Interviewer: The target is the protein YffB, from Pseudomonadota: MSVTLYGIKNCSTMKKAFDWCEERGIEYAFHDYQKLGVPRERLVLWCQAVGWKTLVNTKGTTYRKLSPEQQEITTQSKAVALMLEYPSLIKRPVVEAEGQLLVGFDPALFASFVK

The starting nanobody, numbered sequentially along its chain, is: QVQLQESGGGLVQAGGSLRLSCAASGHTSDIKLSGWFRQAPGKEREFVGAILFRRGRTSYADSVKDRFTISRDNAKNTVYLEMNNLKPEDTAVYYCAASDVNDRYYTNPQIYDYWGQGTQVTVSS

Here is the predicted structure of the unmutated complex.
């Protein structure tokens, strides 16, 4: 099972995901946006798969600090540009396993997803 | 931040032993794994071995397997590299590294967050 977690390391939700995997002996790779950047091509594919509205975190402080013009996200192209510039706008984690994709960490869904 | 300091390097004759230490200080409670890497003159930095803290699992490069052992002392925040039956080709600067994430790609130096400054090991024939 090849599991990849994408996000920002210093995040309580990410730590919960890491701990959940480790407690169960599930091996994973971590793609840290701050070290490696947001992978543009994958971000576009994620938007195509689940929609940019599912990926963009509009309830956090990063979104609230955007200008009114930036907050007006009406296209995938604009959403991608903002998420590339502000990785904290991407909901965490994004999880890829066996060609499938989950956004966010729900232990019940994650358990059925990675098994 | 975490700071790592290697110690225990030096000059040793072939067939001899050395024990390297990697002492961690600072915000160490989140460290999930530690690795040892080495760089010989004219060569690229290469993986030596790693220890995954949760289960104490260790992994080694083929070139050092059965000669090198990694262990950890939680109370001292220190990871050790015990090197036995040393050979001249083991001559290198040895670096310890640590990550806050238990990443399966631990042979890749890019997954590590913190690095020591290195300690020289020289094995004479």
């Amino acid at each position: 099972m090849s599991v990849t977690l994408y996000g920002i390391k210093n995040c309580s939700t990410m730590k919960k995901a890491f701990d959940w995997c480790e407690e169960r002996g599930i091996e994973y790779a971590f793609h840290d946006y701050q070290k490696l950047g947001v992978p543009r091509e994958r971000l576009v594919l994620w938007c195509q798969a689940v929609g940019w509205k599912t990926l963009v975190n509009t309830k956090g402080t990063t979104y609230r600090k955007l200008s009114p013009e930036q907050q007006e996200i009406t296209t995938q192209s604009k959403a991608v540009a903002l998420m590339l510039e502000y990785p904290s706008l991407i909901k965490r984690p994004v999880v890829e396993a066996e060609g499938q994709l989950l956004v966010g960490f729900d232990p019940a869904l994650f358990a059925s997803f990675v098994k | 931040q975490v700071q790592l300091q290697e110690s225990g390097g030096g000059l040793v004759q072939a067939g001899g032993s050395l024990r390297l230490s990697c002492a961690a200080s600072g915000h160490t409670s989140d460290i999930k794994l530690s690795g040892w890497f080495r760089q010989a003159p004219g060569k690229e930095r290469e993986f030596v071995g790693a220890i995954l803290f949760r289960r104490g699992r260790t992994s080694y490069a083929d070139s050092v397997k059965d000669r090198f052992t990694i262990s950890r002392d939680n109370a001292k925040n220190t990871v050790y590299l015990e090197m036995n039956n040393l050979k001249p080709e083991d001559t290198a600067v040895y670096y310890c590294a640590a990550s806050d994430v238990n990443d399966r790609y631990y042979t890749n130096p890019q997954i590590y967050d913190y690095w020591g400054q290195g300690t020289q090991v020289t094995v004479s024939s």

Designer: The structures and binding effects here are a model's informed guesses, not measurements.

Interviewer: What does Asp100→Glu do, in the nanobody's CDR3?

Designer: Predicted binding is about the same. Glutamate keeps the salt bridge to target Lys9 but loses aspartate's packing against it. Either acid seems to serve, and Asp100 stays.

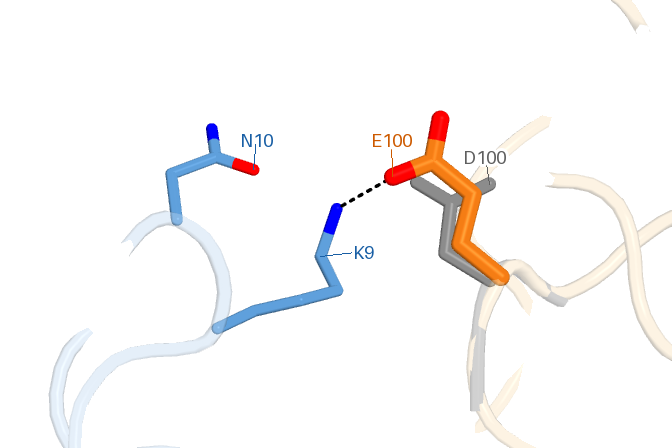
Asp100→Glu near Lys9 and Asn10, with the old side chain gray, the new one orange and target residues blue. Only one of the repeated predictions is pictured each time, with dashes for its possible hydrogen bonds; the description keeps to bonds found in a majority of the models.

Interviewer: And Arg54→Thr + Tyr114→Asn?

Designer: Predicted affinity falls sharply, and the model cannot place the binder reliably. Arg54, in CDR2, hydrogen-bonds to the backbone of target Glu22 and rests against Glu22 and Glu23, while Tyr114 in CDR3 has no consistent contact. Threonine may lack the reach and charge for that acidic helix, though neither substitution is isolated.

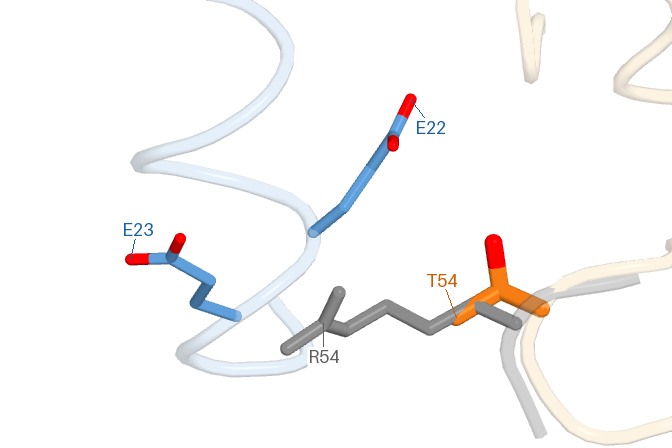
Arg54→Thr beside target Glu22 and Glu23.

Interviewer: What about Arg57→Gln + Val101→Gln?

Designer: Predicted binding is much weaker, with no dependable bound structure. The pair removes CDR2's salt bridge to target Glu27 and puts a polar group where valine nestles against target Lys9, Phe18, Tyr28 and Phe30. Either could be costly.

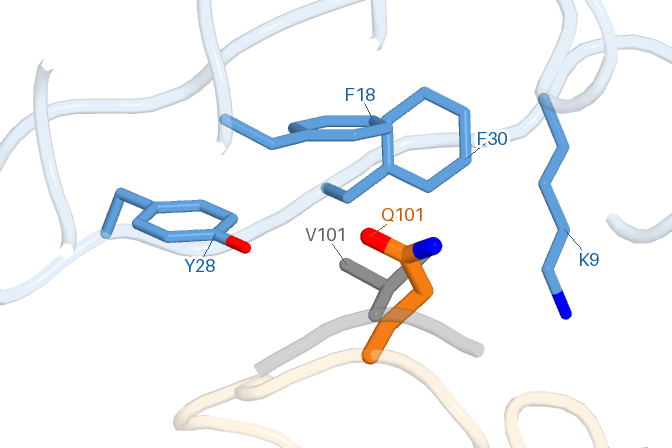
Val101→Gln among target Lys9, Phe18, Tyr28 and Phe30.

Interviewer: How does Asn102→Trp fare?

Designer: Predicted affinity is lower. Tryptophan keeps the packing on target Glu22 and the backbone hydrogen bond to Tyr28, and adds packing on Glu27 and Tyr28. The binder's Arg104 even gains a hydrogen bond to target Thr4. These additions don't explain the decline, but a bulky ring may sit poorly between acidic side chains.

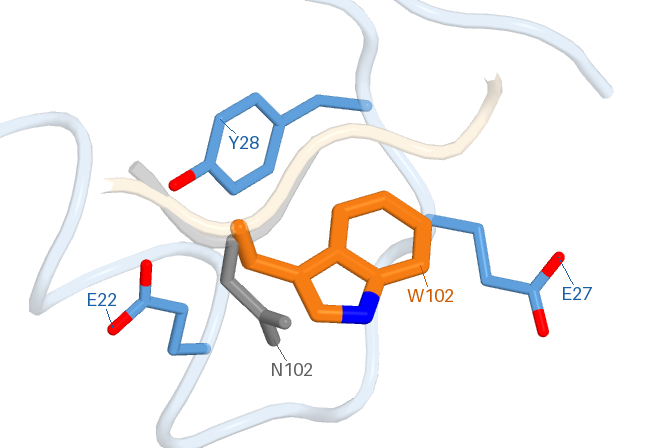
Asn102→Trp with target Glu22, Glu27 and Tyr28.

Interviewer: What comes of Leu33→Ile + Arg104→Asp?

Designer: The predicted effect is strongly negative, and the binder's placement becomes uncertain. Leu33 in CDR1 makes no regular contact. Arg104 hydrogen-bonds to target Ser2 and the Val3 backbone, lies along Glu27, Tyr28 and Ala29, and pairs backbones with Tyr28. A short acid near Glu27 could be repelled, although Ile33 may contribute.

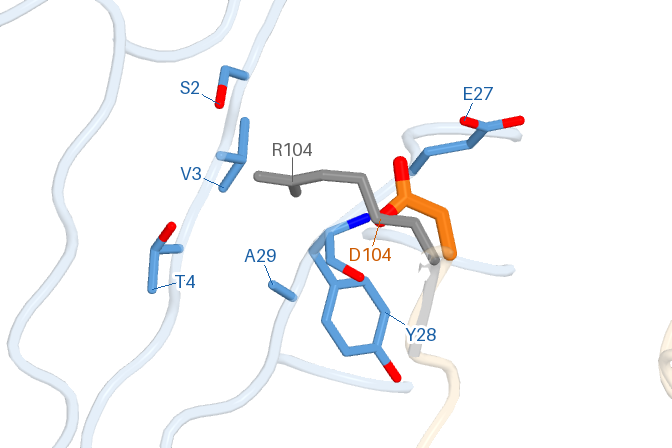
Arg104→Asp, overlaid on the working design's pose, near target Ser2, Val3 and Glu27 to Ala29.

Interviewer: And Ile111→Met + Asp113→Gly?

Designer: Predicted affinity decreases greatly, leaving no trustworthy pose. Ile111 binds target Lys35 through its backbone, which methionine could also do. Asp113 forms salt bridges with target Lys9 and Lys35, which glycine cannot, so I suspect the missing charge without being able to separate the two.

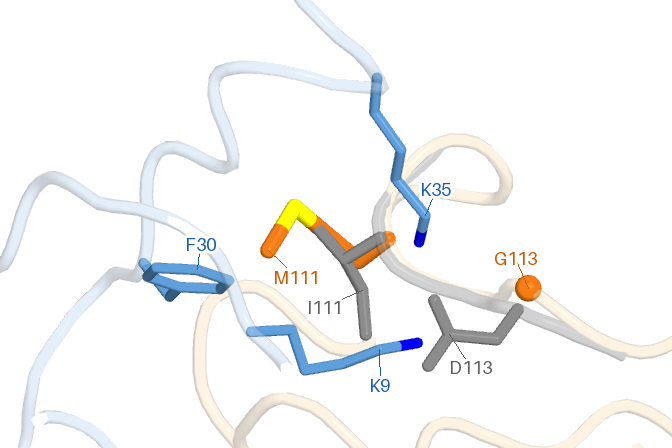
Ile111→Met + Asp113→Gly, overlaid on the working design's pose, with target Lys9, Phe30 and Lys35.

Interviewer: What does Tyr112→Gln do between those positions?

Designer: Predicted affinity is essentially unchanged. Tyrosine only grazes target Lys35, and glutamine bonds to it through the backbone, so the side chain seems to matter little. The starting sequence remains the working design.

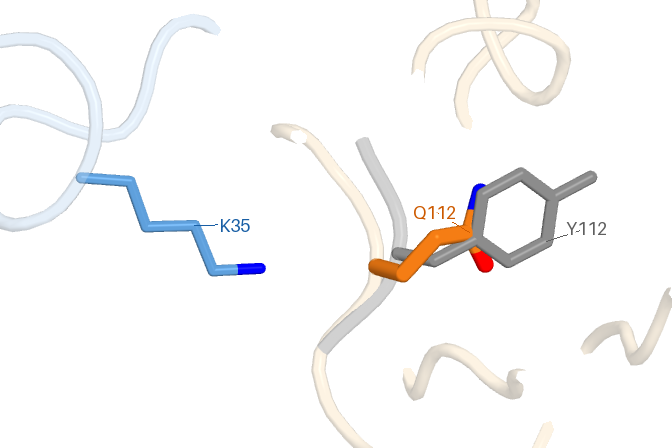
Tyr112→Gln next to target Lys35.

Interviewer: How about Arg104→Ser + Ile111→Trp?

Designer: Predicted binding is far weaker, and the model settles on no convincing complex. Serine offers little of arginine's surface for covering target Glu27 to Ala29, and tryptophan might crowd the backbone bond to target Lys35. Their shares are unknown.

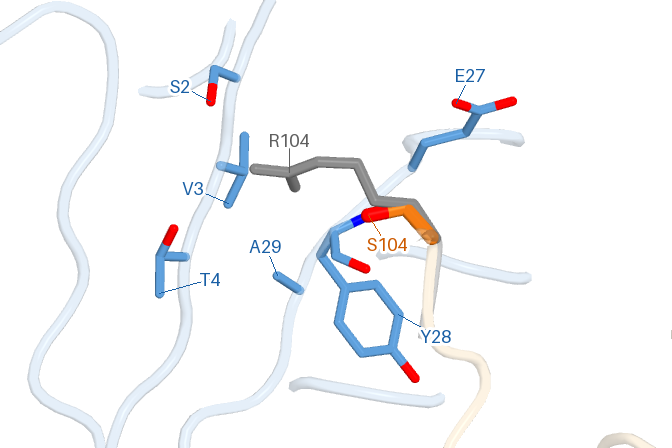
Arg104→Ser, overlaid on the working design's pose, near target Ser2, Val3 and Glu27 to Ala29.

Interviewer: What happens with Arg104→Leu?

Designer: Predicted affinity rises, and Leu104 enters the working design. Leucine gives up the hydrogen bonds to target Ser2 and Val3 but keeps the packing on Glu27 to Ala29 and the backbone pairing with Tyr28. The binder's Asn102 loses its bond to target Tyr28, while Asp103 and Tyr105 gain packing on target Phe30, and Arg57 on Glu27. I infer that nonpolar coverage counts for more here than charge, which also fits the aspartate and serine results.

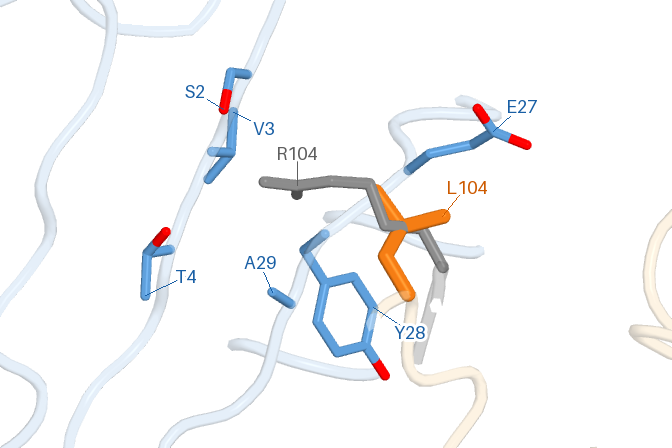
Arg104→Leu with target Ser2, Val3 and Glu27 to Ala29.

Interviewer: And its neighbor, Tyr105→Phe?

Designer: Predicted affinity falls steeply. Both rings lie against target Ala29, Phe30, His31 and Leu36, so the contacts don't account for it. The hydroxyl is the only chemical difference and apparently matters, so Tyr105 stays.

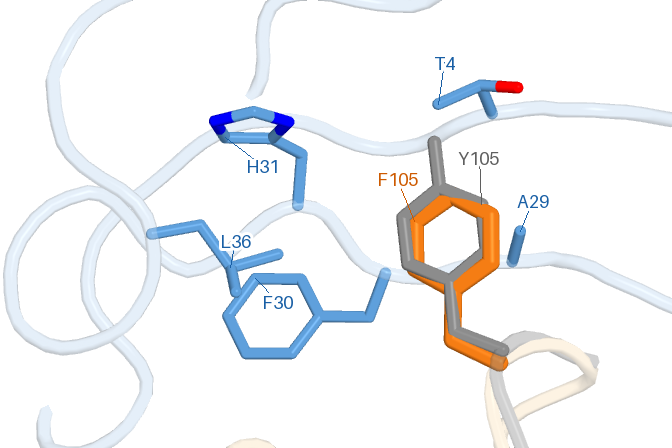
Tyr105→Phe against target Ala29, Phe30, His31 and Leu36.

Interviewer: What about Lys32→Tyr + Asn102→Phe?

Designer: Predicted binding is much weaker, with the pose unresolved. Both original residues touch target Glu22, and Lys32 in CDR1 forms a salt bridge with it. Two aromatic rings probably suit this acidic spot poorly. That echoes tryptophan at 102, though the lost charge could be enough.

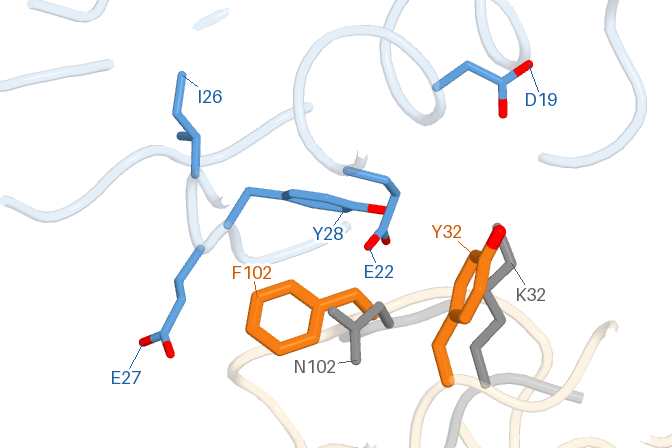
Lys32→Tyr + Asn102→Phe near target Asp19, Glu22, Glu27 and Tyr28.

Interviewer: What does Asp103→Asn give?

Designer: The predicted effect is positive, so Asn103 is carried forward. Like aspartate, it packs on target Ala29 and Phe30 and hydrogen-bonds to the Phe30 backbone. Elsewhere, the binder's Lys32 and Asn102 stop packing on target Glu22, and Ile111 loses its bond to Lys35. The contacts don't explain the gain; perhaps a neutral amide is easier to bury than a charge.

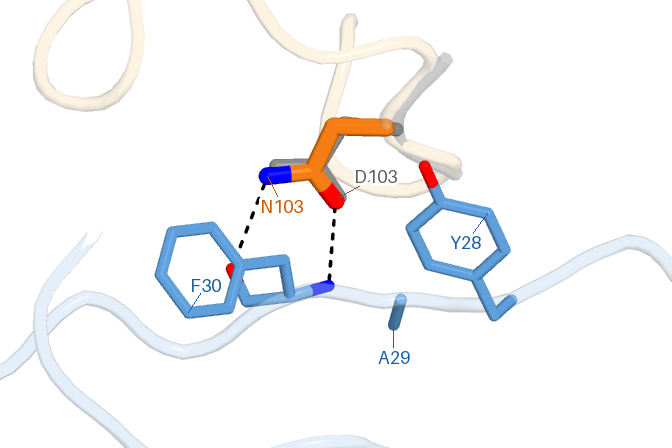
Asp103→Asn beside target Tyr28, Ala29 and Phe30.

Interviewer: And Thr107→Glu + Gln110→Lys?

Designer: Predicted affinity increases, and both join the working design. Neither residue at 107 has a lasting target contact, and lysine rests on target Leu36 just as glutamine does. Any reason, such as a change in CDR3's shape, is speculative.

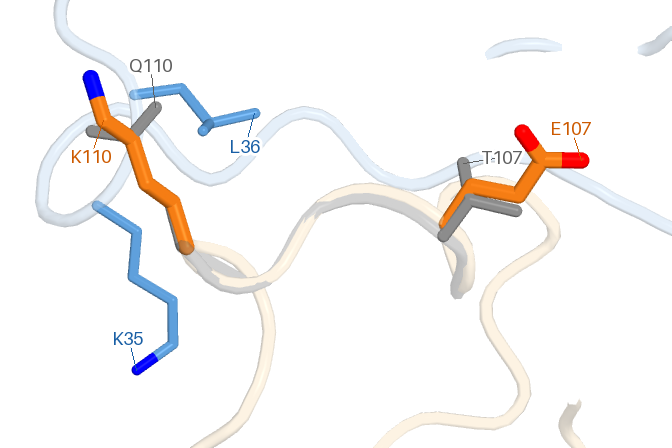
Thr107→Glu + Gln110→Lys near target Lys35 and Leu36.

Interviewer: How does Ser99→Asp + Asn102→Ser turn out?

Designer: Predicted binding is stronger, and both are kept. Ser99 has no stable contact, whereas aspartate forms salt bridges with target Lys9 and Lys35. Asn102 by now only brushes target Glu22 and Tyr28, while serine packs on the first and makes a backbone hydrogen bond to the second. The binder's Lys32 also regains packing on target Glu22 and a salt bridge to Asp19. Matching charges and a compact fit could both help, so neither substitution gets sole credit.

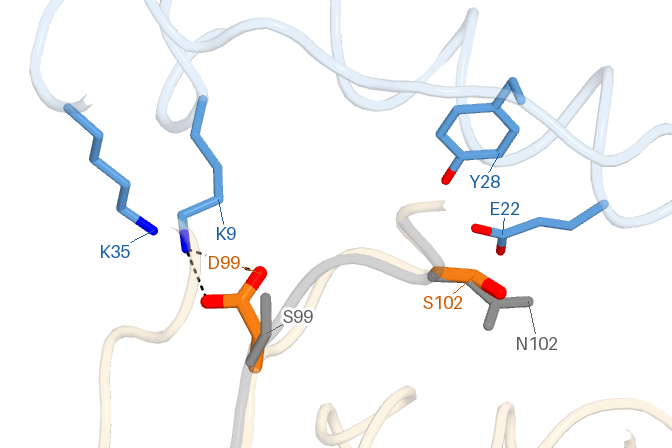
Ser99→Asp + Asn102→Ser with target Lys9, Glu22, Tyr28 and Lys35.

Interviewer: What about Asn103→Ile?

Designer: Predicted affinity is far lower, and no reliable pose emerges. Asparagine packs on target Phe30 and hydrogen-bonds to its backbone, a bond isoleucine's side chain cannot make. Since aspartate makes it too, this position seems to need a small polar partner for the target's strand.

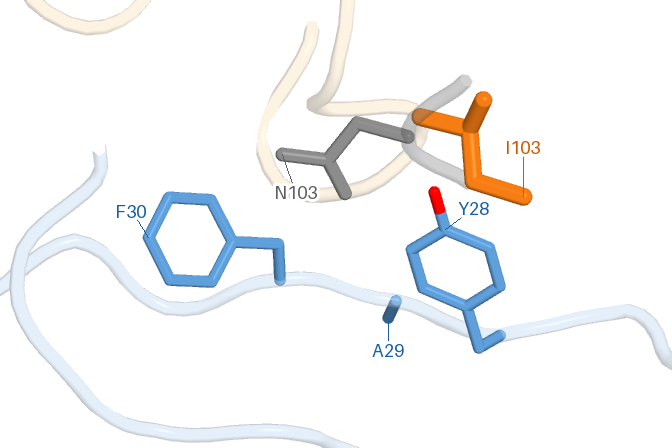
Asn103→Ile beside target Tyr28, Ala29 and Phe30.

Interviewer: And Arg54→Lys + Val101→Phe?

Designer: Predicted affinity decreases. Lysine hardly reaches target Glu22, losing arginine's backbone bond, and phenylalanine keeps target Lys9 and Phe18 but loses Tyr28 and Phe30. The binder's Asn103 gains packing on target Ala29, but the salt bridges to target Asp19 and from the binder's Asp100 disappear, as does Arg57's packing. The ring may be too large, though Lys54 could share the blame.

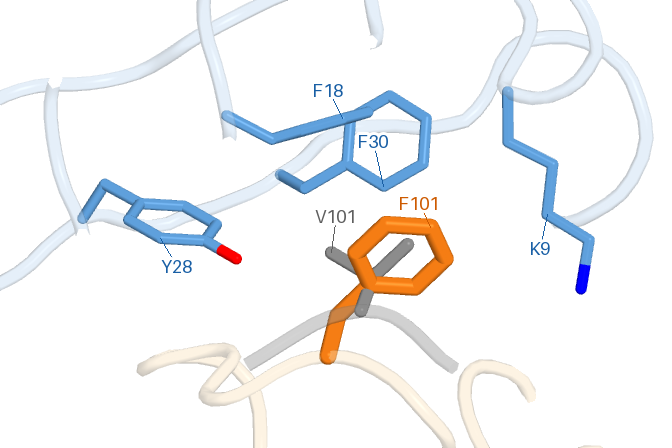
Val101→Phe among target Lys9, Phe18, Tyr28 and Phe30.

Interviewer: What does Lys110→Gln do?

Designer: The predicted effect is neutral, and Lys110 stays. Both side chains lean on target Leu36, so the charge looks dispensable. That suggests Glu107 mattered more in their shared step, though the surrounding sequence has since changed.

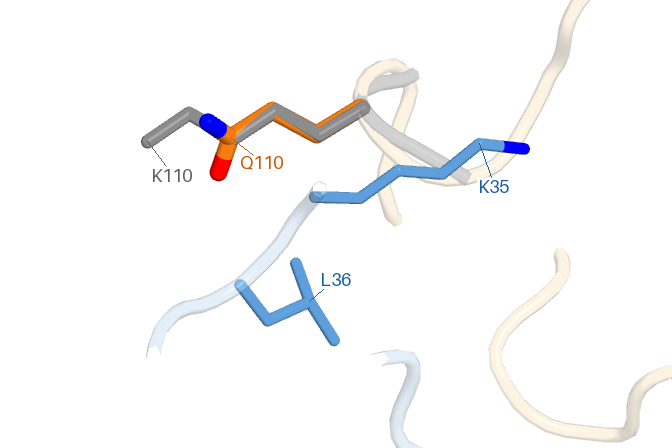
Lys110→Gln near target Lys35 and Leu36.

Interviewer: Which design comes out best?

Designer: The one with Ser99→Asp + Asn102→Ser + Asp103→Asn + Arg104→Leu + Thr107→Glu + Gln110→Lys, all in CDR3. Its predicted binding is far stronger than the starting design's, and its interface is modelled with confidence.

Its sequence is: QVQLQESGGGLVQAGGSLRLSCAASGHTSDIKLSGWFRQAPGKEREFVGAILFRRGRTSYADSVKDRFTISRDNAKNTVYLEMNNLKPEDTAVYYCAADDVSNLYYENPKIYDYWGQGTQVTVSS

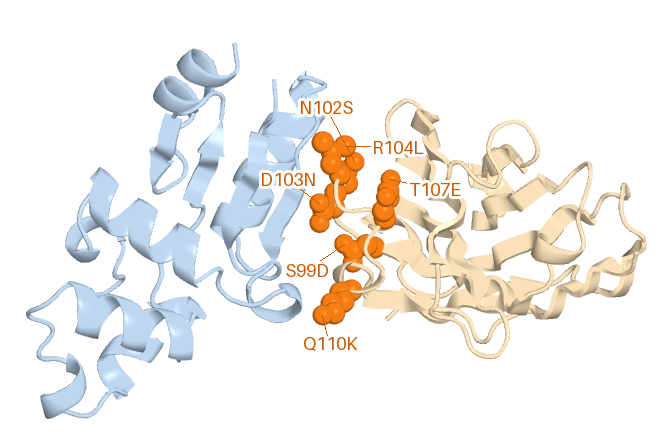
The whole final complex, with the target pale blue, the binder pale orange and side chains that differ from the start as orange spheres.

Interviewer: What does this target want from a binder?

Designer: The predictions favor a CDR3 lying along target Tyr28 to Phe30, with compact, nonpolar Val101, small Ser102, neutral hydrogen-bonding Asn103, hydrophobic Leu104 and Tyr105 with its hydroxyl. Complementary charges flank it: the binder's Asp99, Asp100 and Asp113 face target Lys9 and Lys35, while Lys32, Arg54 and Arg57 meet target Asp19, Glu22 and Glu27. Positions 110 and 112 look tolerant.

They disfavor tryptophan at 102, isoleucine at 103 and phenylalanine at 105. Less certainly, since the evidence comes from paired substitutions, they argue against polar or bulky residues at 101, short polar ones at 104, and removing the flanking charges.